# Shaping a nanobody against an Fe-S oxidoreductase

An aspartate on one helix of the target, an Fe-S oxidoreductase, forms hydrogen bonds with two loops of the starting nanobody at once.

Target: MIKKIKRVQKVLKAAALHSEEFRKASQMECPAGCSLCCLKKDIYASPLEFLPLAYHLHQTDKADAFYDELELRAENTICGIFTPLSLDGWGCTEYEYRGLICRLFGHSTTSDKMHQKRMVTCKTLKETPAYQELKPAQLLQAPPFQDYYMQLAAIDFQLANESLPINQAIKRAIELVSTYYSYRGTKKPA

Starting binder: EVQLVESGGGLVQPGGSLTLSCAASGFTVSDSSVAWYRQAPGKKRELVAGIGRFGKIVYMDSVKGRFTISRDNAKNSVYLQMNSLRAEDTAVYYCARFFLRPEGGYTLTPSWGQGTLVTVSS

That aspartate is D147, and its partners are binder S33 and the backbone of binder R53. Numbering runs sequentially along each chain, without an antibody scheme. All structures and binding effects here are computed, not measured. Each mutant is built from and compared with the reference, the best design so far.

## Mutant 1

CDR2 changes R to T at position 53, and CDR3 changes R to G at position 97. R53 hydrogen bonds to target T109, L140, A142 and D147, while R97 only grazes the target. Bearing these changes, the binder is predicted to bind far less strongly. No reliable pose emerges. Threonine probably cannot span the arginine's network, but either change could be responsible.

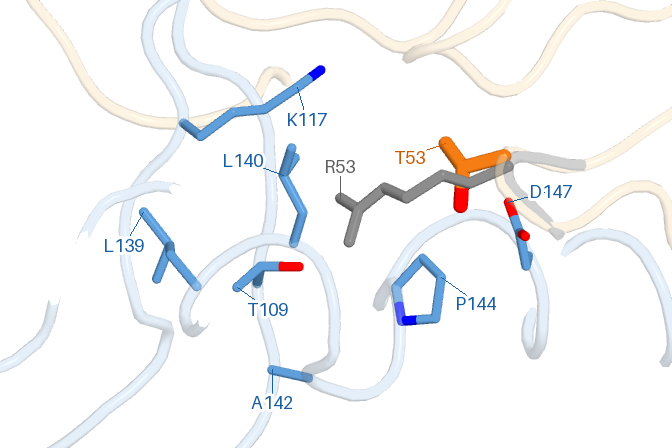
R to T at position 53, overlaid on the reference pose, with the old side chain gray, the new one orange and target residues, including T109, L140 and D147, blue. These views use one predicted model apiece and draw its polar contacts as dashes; the discussion ignores those that don't recur across predictions.

## Mutant 2

The change is G to L at position 26, in CDR1, where glycine brushes target H115. Predicted binding goes up, and this becomes the reference. Leucine also only brushes H115. Elsewhere, binder R45 gains a backbone hydrogen bond to target Q158, binder R53 packs against target L140, and binder L100 loses its bond to target S111. The benefit may therefore be indirect.

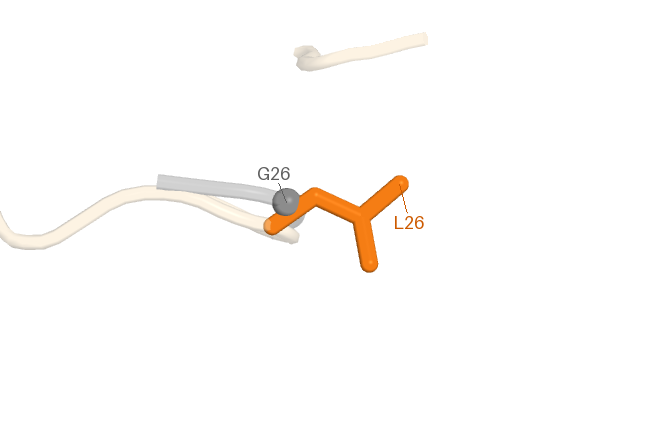
G to L at position 26, with no target residue near enough to draw.

## Mutant 3

Here G to N at position 50 accompanies F to Y at position 98. G50 skims target M150, and F98 rests against target Q146. The predicted outcome is a large loss of affinity. The binder cannot be placed reliably; either larger, more polar side chain might fit poorly against this helix.

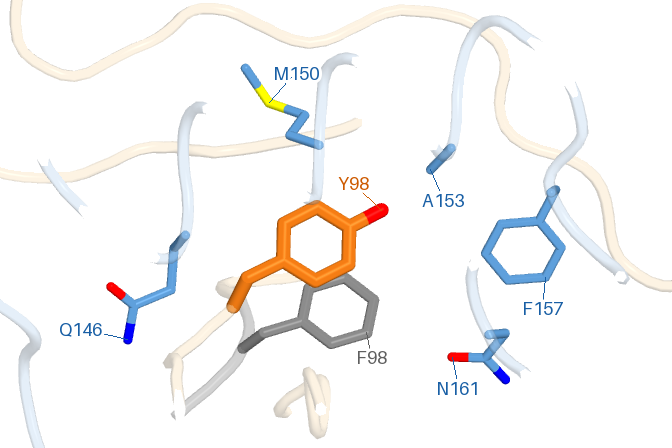
F to Y at position 98, overlaid near target Q146, M150 and F157.

## Mutant 4

We change K to D at position 56 and L to W at position 100. K56 contacts target Q151, while L100 lies against target T110 and F145. The modelled interface is plausibly far less stable. Without a dependable pose, charge reversal and added bulk both remain possible causes.

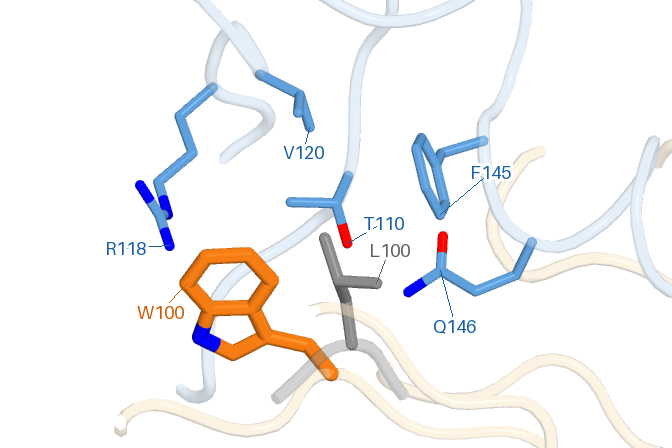
L to W at position 100, with target T110, V120 and F145.

## Mutant 5

The single change is F to V at position 98, removing the ring that meets target Q146. With valine, the binder is expected to bind much less strongly. Its placement is uncertain, so no new contacts explain the result.

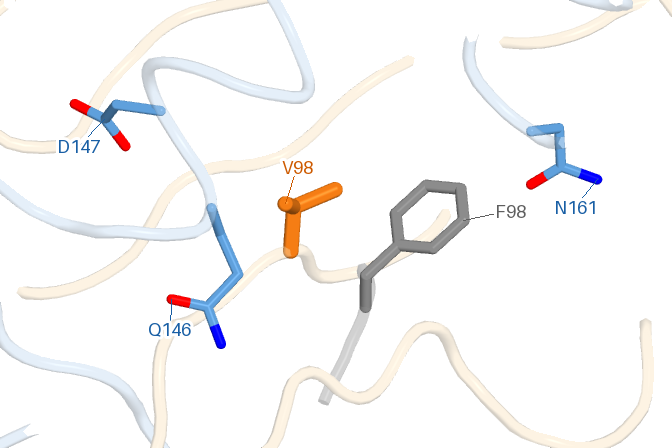
F to V at position 98, overlaid near target Q146, D147 and N161.

## Mutant 6

This mutant pairs V to T at position 58 with F to S at position 99. V58 touches target Q151 and A154, and F99 touches target D112 and K113. Computed binding goes down sharply, with no trustworthy pose. Both changes remove nonpolar surface, but this pair cannot separate their effects.

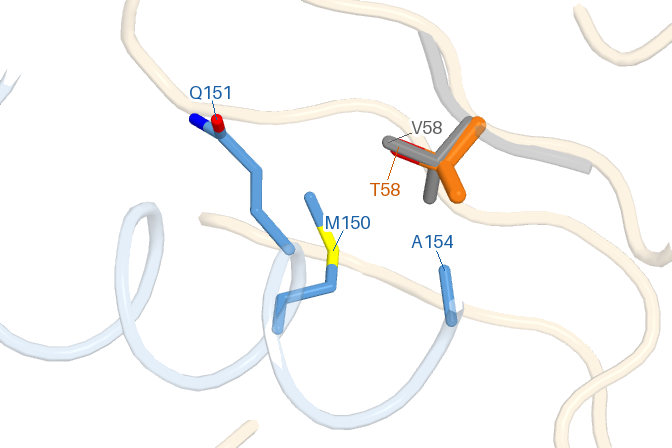
V to T at position 58, overlaid near target M150, Q151 and A154.

## Mutant 7

Now F to S at position 99 comes alone, removing the ring beside target D112 and K113. The prediction is a large loss of affinity, again without a settled pose. Serine suffices to harm this reference, perhaps through lost packing, which leaves the effect of binder T58 unknown.

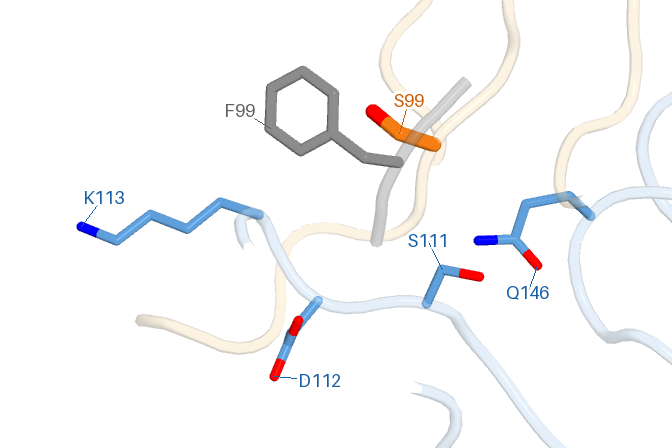
F to S at position 99, with target S111, D112 and K113.

## Mutant 8

CDR2 receives K to R at position 56 and V to A at position 58. Both old residues contact target Q151, and V58 also meets target A154. The interface is predicted to be much less stable, and its geometry is unresolved. Keeping the positive charge is apparently not enough in this combination.

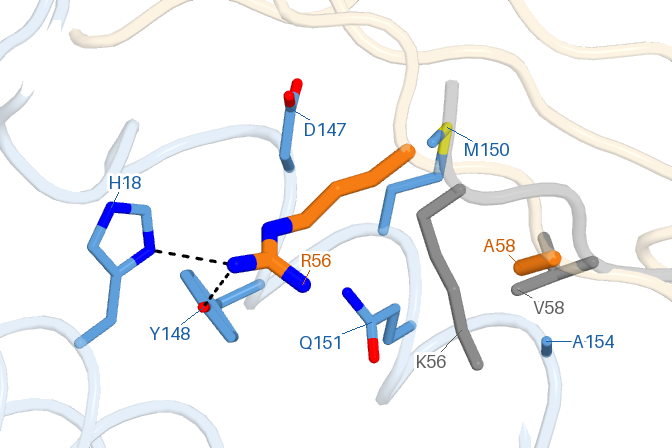
K to R at position 56 and V to A at position 58, with target H18, Q151 and A154.

## Mutant 9

CDR3 takes F to V at position 98 with G to R at position 104. F98 leans on target Q146, and G104 grazes target Y44. Bearing both, the binder is predicted to bind more strongly and becomes the reference.

V98 scarcely reaches target Q146, and R104 holds no steady contact. However, binder L100 gains a backbone hydrogen bond to target T110, and both it and binder Y106 now meet target Y149. Since valine alone was unfavorable, arginine makes the difference in this pairing, perhaps by reshaping the loop.

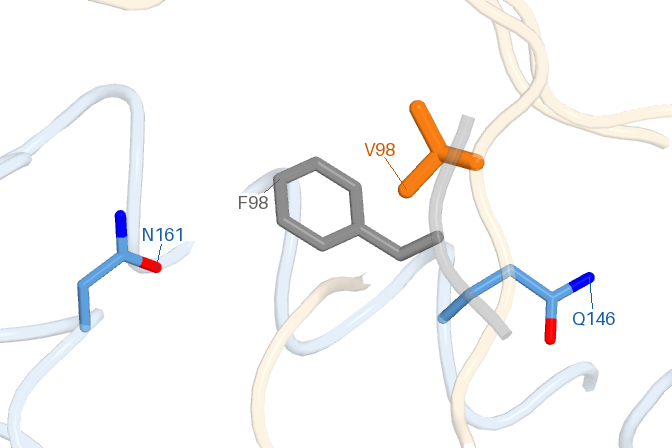
F to V at position 98, with target Q146 and N161.

## Mutant 10

We combine V to M at position 34, in CDR1, with F to S at position 99. V34 skims target M150, and F99 rests on target K113. Modelled binding goes up, and both changes enter the reference.

M34 still only skims M150, S99 lightly touches target T110, S111 and Q146, and binder R53 gains packing against target K117. Serine was unfavorable earlier, so context seems to matter: either M34 or the altered CDR3 may accommodate it.

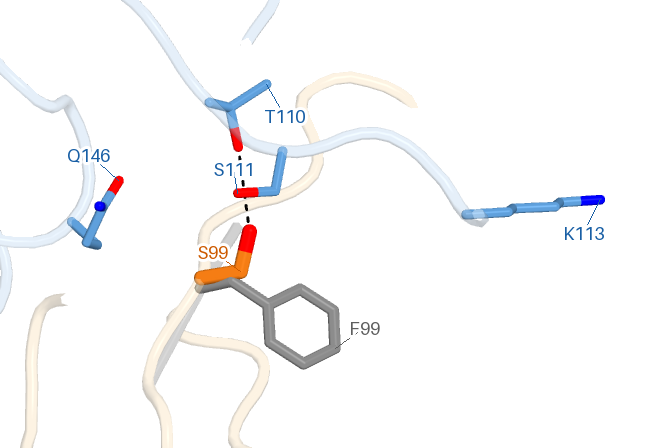
F to S at position 99, with target T110, S111, K113 and Q146.

## Mutant 11

The changes are I to W at position 51 and Y to L at position 106. I51 brushes target M150, while Y106 nestles against target Y44, I101 and F145. A large loss of affinity is predicted, with no reliable placement. That largely aromatic patch may prefer a ring, or tryptophan may crowd CDR2.

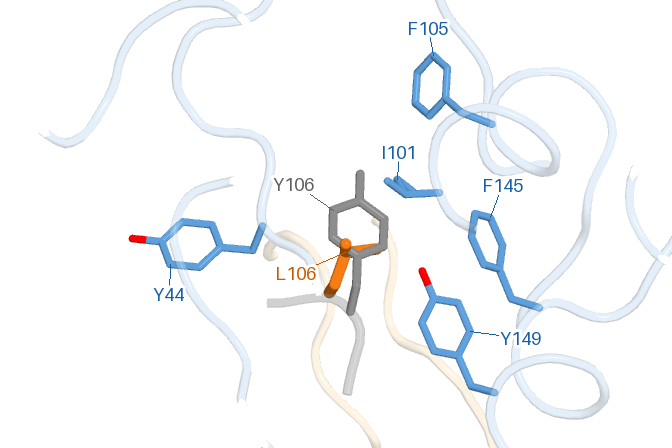
Y to L at position 106, overlaid near target Y44, I101 and F145.

## Mutant 12

CDR3 changes R to N at position 97 and G to L at position 105. R97 hydrogen bonds to target H115, and the G105 backbone to target S163. The computed interface is plausibly far less stable. N97 keeps its bond and L105 finds target F105 and V120, but binder P102 loses target V120 and binder Y106 loses target F145. Leucine may displace its neighbors, though it is not tested alone.

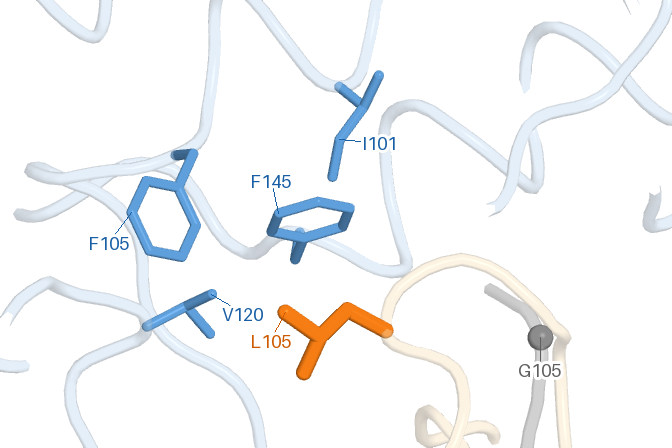
G to L at position 105, with the old binder overlaid on the new pose near target F105, V120 and F145.

## Mutant 13

The change is K to G at position 56, removing the side chain against target Q151. With glycine, the binder is expected to bind far less strongly. No clear pose results; lost packing or a looser CDR2 could explain the drop.

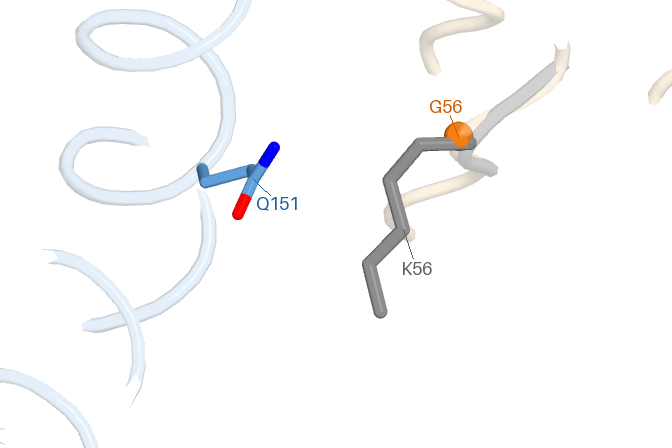
K to G at position 56, overlaid near target Q151.

## Mutant 14

Here G to Y at position 52 joins R to H at position 53. G52 grazes target D147 and M150, while R53 bonds to target T109, L140 and D147. Predicted binding falls steeply, leaving the pose uncertain. Tyrosine may lack room, and histidine, like threonine, may lack arginine's reach.

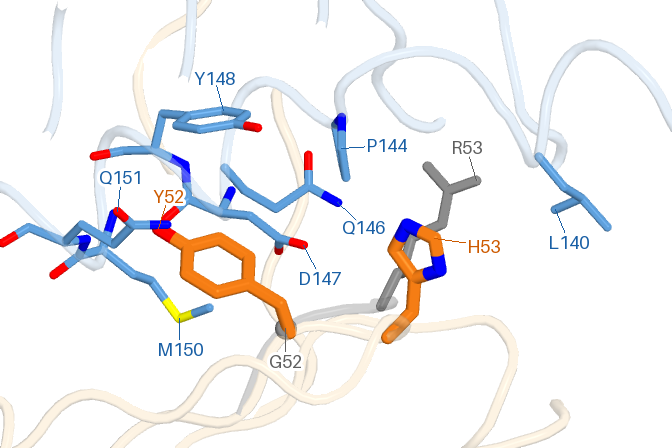
G to Y at position 52 and R to H at position 53, overlaid near target L140, D147 and M150.

## Mutant 15

We make G to L at position 52 and S to K at position 99. G52 lies by target D147 and M150, and S99 by target T110, S111 and Q146. The computed outcome is a large loss of affinity, without a dependable pose. Position 52 may be cramped, although neither replacement there comes alone.

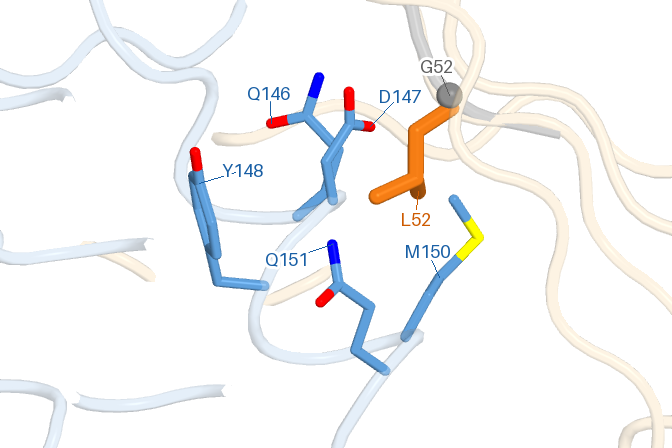
G to L at position 52, overlaid near target D147, M150 and Q151.

## Mutant 16

The change is P to A at position 102, where CDR3 presses against target T110 and V120. The modelled interface is plausibly less stable. Alanine makes no lasting contact, binder Y106 loses target Y44, and binder K64 approaches the like-charged target R7. Proline probably supplies both packing and loop shape.

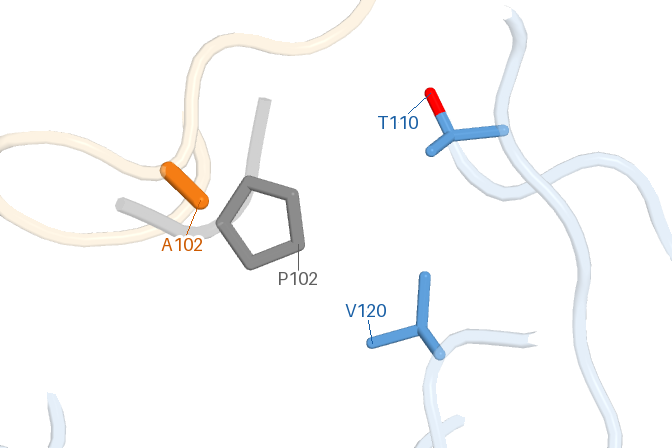
P to A at position 102, with target T110 and V120.

## What the target wants

The best design overall is mutant 10: EVQLVESGGGLVQPGGSLTLSCAASLFTVSDSSMAWYRQAPGKKRELVAGIGRFGKIVYMDSVKGRFTISRDNAKNSVYLQMNSLRAEDTAVYYCARVSLRPERGYTLTPSWGQGTLVTVSS

It carries L26, M34, V98, S99 and R104. It is predicted to bind far better than the start, with moderate confidence in its modelled interface.

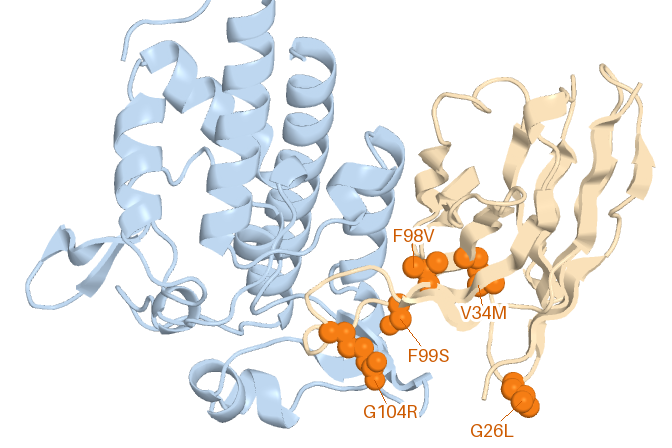
The final complex, with the target pale blue, the binder pale orange and side chains that differ from the start as orange spheres.

In CDR2, the predictions favor a long hydrogen bond donor, R53, reaching target T109 and L140 while its backbone holds target D147. They also favor lysine at position 56 and a compact nonpolar V58 against target Q151. Binder F54 covers target P144, and framework Y37 and L47 cover target F157, though these three are never varied.

In CDR3, they favor aliphatic L100 against target F145 and Y149, rigid P102 against target T110 and V120, and aromatic Y106 against target Y44 and I101. Among all these preferences, only K56 and P102 rest on single changes.

The predictions argue against trimming these side chains and, more tentatively, against adding bulk at binder positions 50 to 52 or 105. Positions 98 and 99 accept smaller residues only alongside certain other changes, so they are best judged in combination.